Scientist: How does a binder grip a surface where greasy side chains lie among lysines, so that covering one means accommodating the charge of another? That is the problem on the strands and loops of this copper-binding protein from Methylococcales.

The target: MYKMMTVAFMALLAMGTAQATEHHSGHGGGAMGGGGGGGACMKPKLAKFFPENMATAAPESEISFVVININHPDQIEVTIKGIEVEAQAEFKDPFYLVKAKLPASLRNTVARINVKVNAKSPHCENTAGWLVKISE

The starting 70-residue minibinder: SLAAALRRPASPAERKELYDRIKRYLDYYVPAEMGLPVPYPLSEEDREALREFLRTPEGYRVFDEFFDDY

Predicted starting complex, target first:
Amino acid sequence: MYKMMTVAFMALLAMGTAQATEHHSGHGGGAMGGGGGGGACMKPKLAKFFPENMATAAPESEISFVVININHPDQIEVTIKGIEVEAQAEFKDPFYLVKAKLPASLRNTVARINVKVNAKSPHCENTAGWLVKISE
Amino acid sequence: SLAAALRRPASPAERKELYDRIKRYLDYYVPAEMGLPVPYPLSEEDREALREFLRTPEGYRVFDEFFDDY
């Protein structure tokens, strides 16, 4: 997506280049280091969940986590106690920092935060989740 | 310093010890990059050295393995 050729006609067929060719150099296509090159992908990894599992969080407060081995931040979906939320991702080479806000409707409850990383190939998808206790 | 250690030639055993050291540094580096408070921030020199190392294929492999510990 971030490629130079996105200007004129690039909105169209970028997907066609993701063919199944194994090649390896640490995913390091320049600024695209978070994505696999040559059609092969590494399974995404999610970590550094904040606040920690079972921690108490204020309503509408921020949660965060990091993701590696993805091509685009649009791959990330966040759901909190069944409510889909808007996630903001910042590339902090070589990882993405993802942030989201607890929905205002969630108070005095335990909420599971579910994260799904979508991919064209099912073996390059992943999920993770943790619990927060939302106060008053 | 991490910068000095990364520049030195190393046997396989020394390299493994270096990787273990780097993973411990990542416990402070990643939260700091997330904007979270850390008890022992890395020096500017070590942060730069780590950042540069992580851009290499070797460094990214160590970084990827760091996530396997969780």

Colleague: Every structure and outcome here is computed, with nothing measured. Each mutant is built on, and compared with, the best binder so far, the baseline.

Scientist: Summarise what M34Y, in the binder's second helix, does to binding.

Colleague: Greatly reduced binding is predicted. M34 rests against the target's K48, V66 and L97, while the mutant has no reliable placement. A rigid ring may not fit where flexible methionine does.

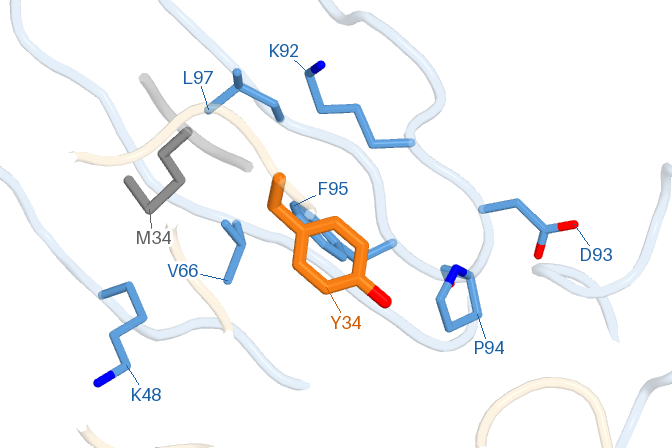
M34Y overlaid on the baseline pose, with the old side chain gray, the new one orange, and target residues including K48, V66 and L97 blue. The close-ups each come from a single predicted structure, whose polar contacts are dashed; the description keeps to bonds found in a majority of the models.

Scientist: Does Y60V, in helix 4, improve or worsen binding?

Colleague: Worsens it, in the model. Y60 hydrogen-bonds to the target's N69 and leans on P94. Valine lacks both the reach and the hydroxyl, which may explain why the pose becomes uncertain.

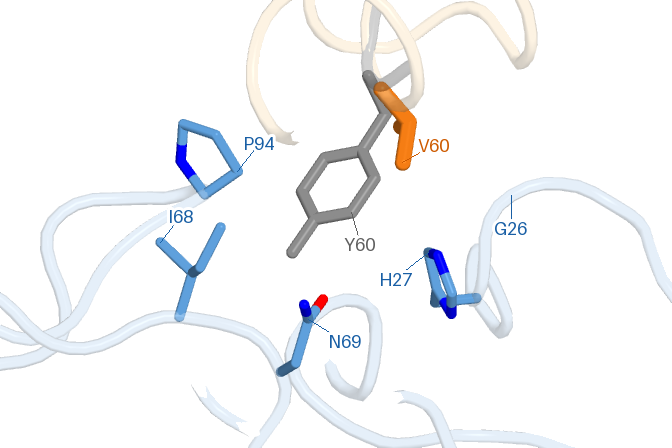
Y60V overlaid on the baseline pose, near target I68, N69 and P94.

Scientist: Should I expect D64R with F67L, both in helix 4, to change binding?

Colleague: Expect a large change for the better; this becomes the baseline. The binder shifts, trading D64's salt bridge to target K45 and hydrogen bond to N69 for R64's packing against M42 and I68. L67 keeps the target's K45, A47 and I68, exchanging V66 for K48. This pair alone cannot apportion the credit.

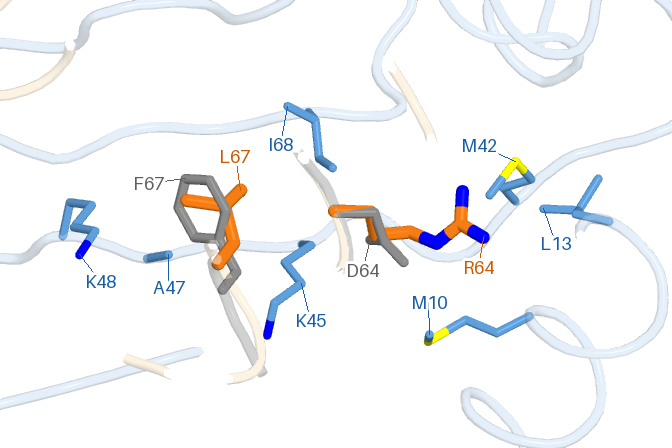
D64R and F67L, with the old binder overlaid on the new pose, near target M42, K45 and I68.

Scientist: What is the consequence of F63M, in the same helix?

Colleague: Much weaker predicted binding. Methionine touches the same target residues, I68, P94 and F95, but the pose moves and binder R55 loses its salt bridge to target D93, despite gains elsewhere. The flat ring probably fits this patch better.

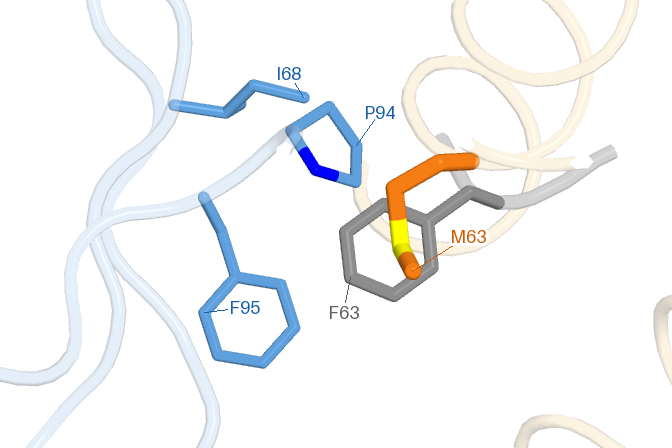
F63M beside target I68, P94 and F95.

Scientist: Does E33Y in helix 2, with Y70W at the tail, help or hurt?

Colleague: It is predicted to hurt badly. In the baseline, E33 pairs with target K92 and Y70 lies against target K48; the mutant finds no convincing pose. Losing the charge pair may matter, but neither mutation is isolated.

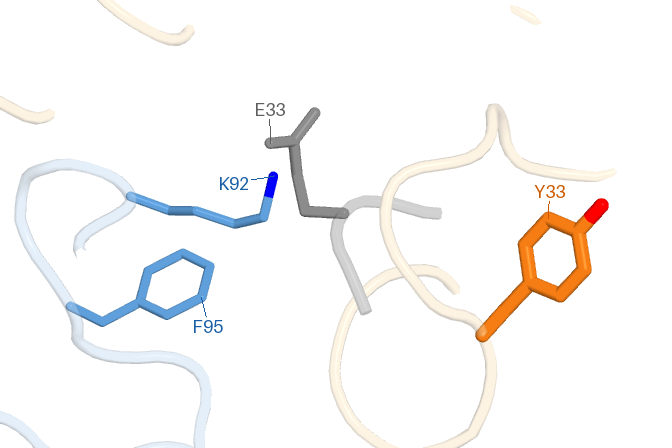
E33Y overlaid on the baseline pose, near target K92 and F95.

Scientist: Would L67M leave binding intact?

Colleague: No, computed binding worsens. Methionine reaches the target's V66 instead of K48. As the binder shifts, its D27 pairs with target K48 and its R55 leaves target D93. Branched leucine may seat the helix better.

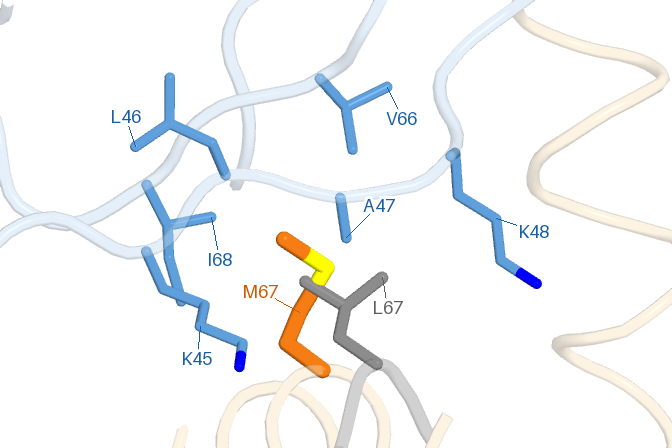
L67M among target K45, A47, K48, V66 and I68.

Scientist: Sum up the effect of R64L.

Colleague: Sharply reduced binding is predicted, with no dependable pose. R64 lies along the target's M42 and I68, yet greasy leucine cannot replace it. Arginine's length or charged tip may matter.

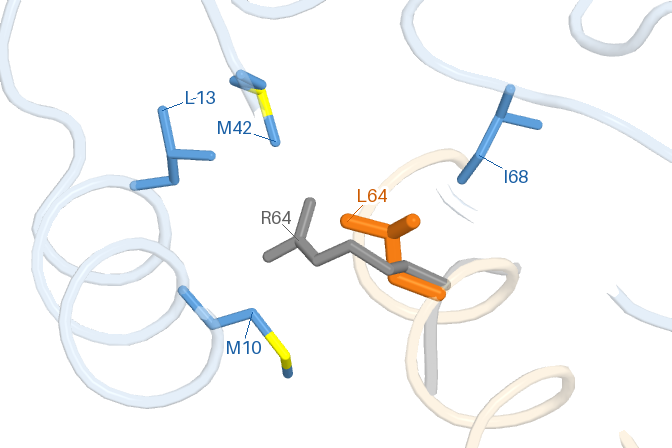
R64L overlaid on the baseline pose, near target M42 and I68.

Scientist: Can you tell me whether Y70Q improves or worsens binding?

Colleague: Improves it, by prediction, and Q70 joins the baseline. Glutamine keeps the contact with target K48 and adds a hydrogen bond, while binder V30 settles against that lysine too. An amide plausibly suits lysine's charged end.

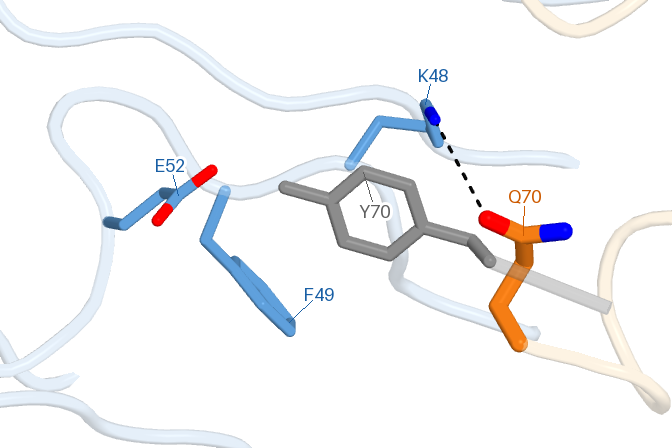
Y70Q beside target K48, F49 and E52.

Scientist: Should I expect R55S, in helix 3, to change binding?

Colleague: Expect it to stay about the same, so the baseline keeps R55. Serine only grazes target D93, giving up the salt bridge. That bridge seems dispensable, so its loss probably doesn't explain the earlier setbacks.

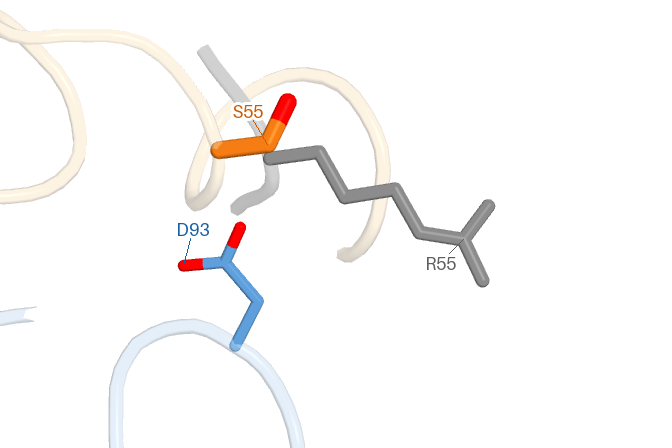
R55S beside target D93.

Scientist: What does F63S do to binding?

Colleague: It greatly reduces modelled binding, and the placement becomes unreliable. Small, polar serine presumably cannot cover the target's I68, P94 and F95 as phenylalanine does.

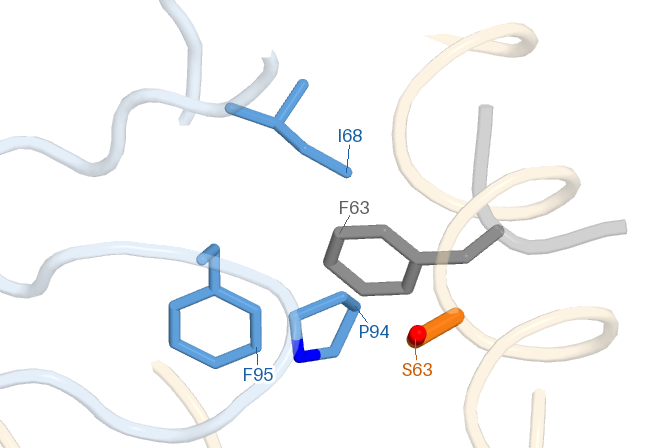
F63S beside target I68, P94 and F95.

Scientist: Is binding better or worse with F66L and D68G, in helix 4?

Colleague: Far worse, as predicted, with no trustworthy pose. Binder F66 only brushes target K48, whereas D68 forms a salt bridge with target K45. Glycine removes that charge and may loosen the helix, though either mutation could contribute.

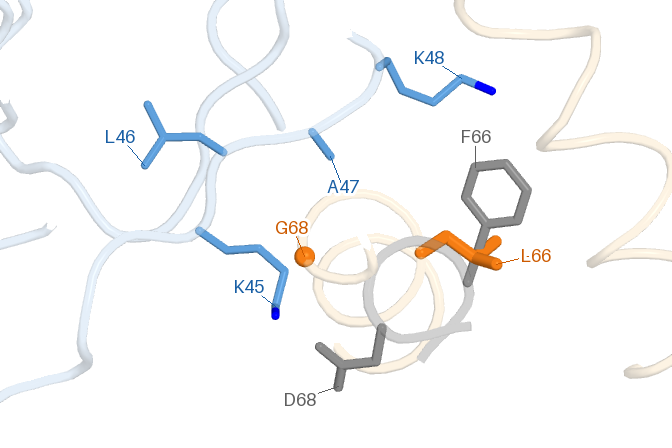
F66L and D68G overlaid on the baseline pose, near target K45 and K48.

Scientist: Would M34F, with L36G in the following loop, leave binding intact?

Colleague: No, the prediction is far worse. M34 nestles among the target's K48, S64, V66 and L97, and L36 meets target F50. The mutant's pose is unresolved. A ring at 34 may again fit poorly, but the missing leucine confounds that reading.

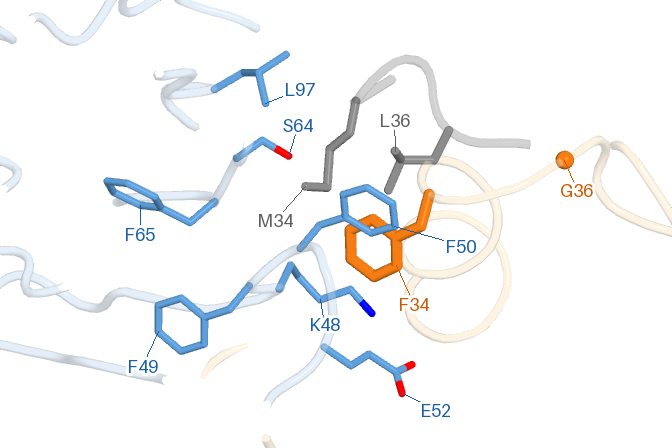
M34F and L36G overlaid on the baseline pose, near target K48, F50, S64 and L97.

Scientist: Summarise the consequence of L36V with R64M.

Colleague: Much lower predicted affinity. V36 still touches target F50, while M64 keeps target I68 but swaps M42 for K45. The binder shifts, its L67 leaving target A47 and its R55 losing the bridge. This fits a preference for arginine at 64 without isolating it.

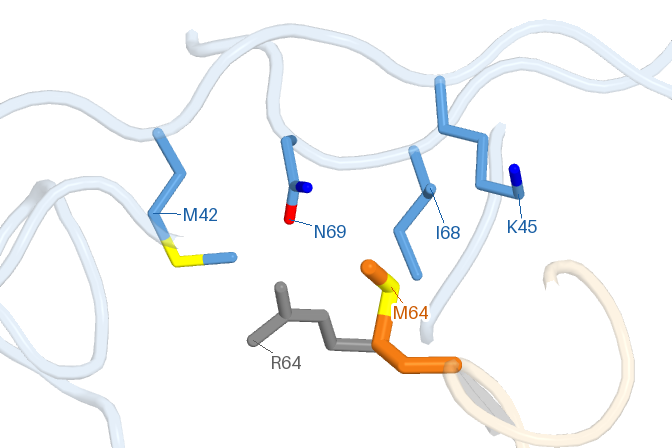
R64M, with the old binder overlaid on the new pose, near target M42, K45 and I68.

Scientist: Does M34G with F63L improve or worsen binding?

Colleague: Worsens it greatly in the model, and the binder sits differently. G34 makes no lasting contact, and L63 retains the target's I68 and P94 but misses F95. Thinning both hydrophobic patches is a likely cause.

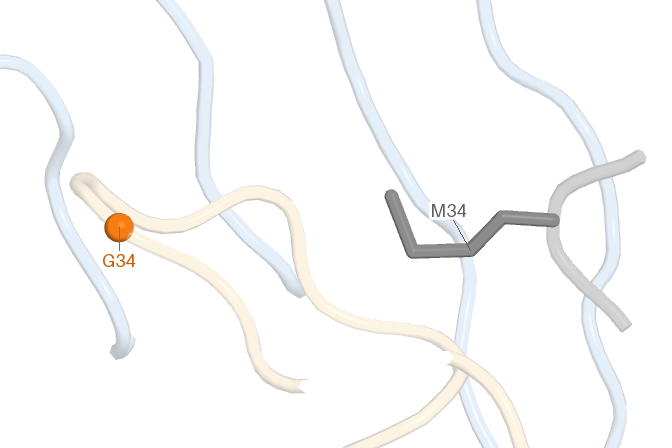
M34G, with the old binder overlaid on the new pose and no target residue close enough to draw.

Scientist: Should I expect L67F, restoring the starting residue, to change binding?

Colleague: Yes, expect a change for the worse. The ring adds the target's L46 and V66, but the pose shifts, binder R64 comes off target I68, and R55's bridge breaks. Leucine appears to help in its own right, perhaps by letting its neighbours settle.

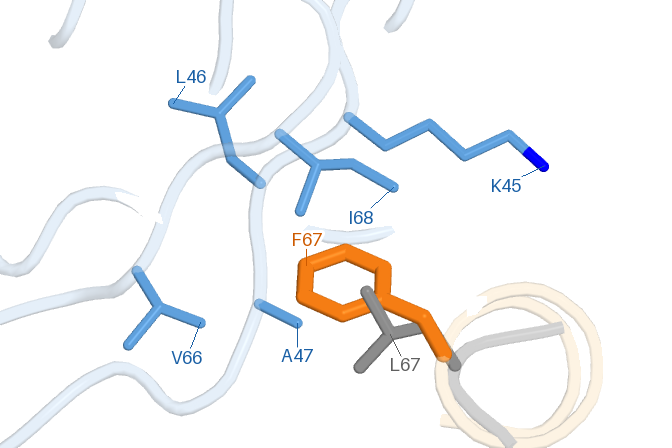
L67F, with the old binder overlaid on the new pose, near target L46, V66 and I68.

Scientist: What is the effect of E33Y with R64L?

Colleague: Greatly reduced binding is computed, without a credible pose. E33's charge pairing with target K92 is no longer possible, and R64 is gone from the target's M42 and I68. R64L alone is already very costly, so this says little about E33Y.

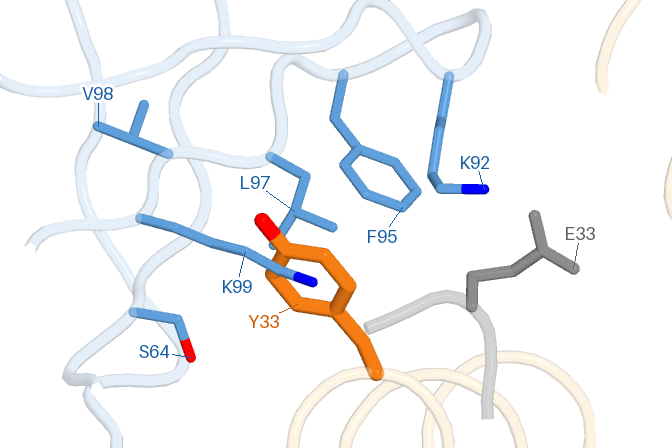
E33Y overlaid on the baseline pose, near target K92, F95 and L97.

Scientist: Does L36Y with L67V help or hurt?

Colleague: It hurts predicted binding. Y36 keeps the target's F50 and hydrogen-bonds to its S64, but the shorter V67 misses target A47. In the shifted pose, binder D27 pairs with target K48 while Q70 stops packing there. The losses apparently outweigh the gains, though neither mutation can be singled out.

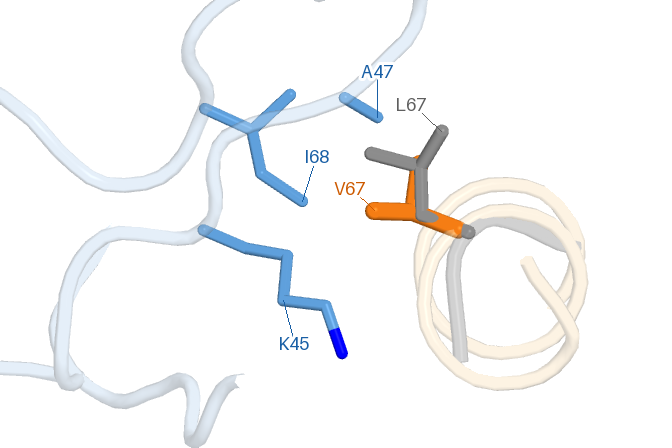
L67V, with the old binder overlaid on the new pose, near target K45, A47 and I68.

Scientist: Which design comes out best overall?

Colleague: The one carrying D64R, F67L and Y70Q. It has a confidently modelled interface and is predicted to bind far better than the start.

Its sequence: SLAAALRRPASPAERKELYDRIKRYLDYYVPAEMGLPVPYPLSEEDREALREFLRTPEGYRVFREFLDDQ

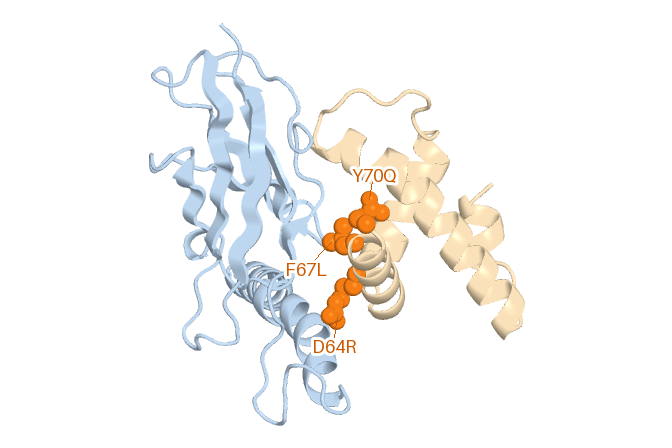
The final complex, with the target pale blue, the binder pale orange, and side chains differing from the start as orange spheres.

Scientist: So what does this target want from a binder?

Colleague: The predictions favor closely fitted packing, with polar partners for the lysines. The clearest preferences are phenylalanine at binder position 63 over the target's I68, P94 and F95; flexible methionine at 34 against V66 and L97; arginine at 64 along M42 and I68; leucine at 67 beside A47; and tyrosine at 60 reaching N69. Glutamine at 70 suits target K48. Acids at 33 and 68, facing target K92 and K45, and leucine at 36, on target F50, look worth keeping, though that evidence comes only from paired mutations. Position 55 tolerates serine.

The predictions argue against rings at 34, giving up the ring at 63, or putting a purely greasy residue at 64. Nor do they reward extra contact for its own sake: phenylalanine at 67 touches more of the target than leucine and fares worse.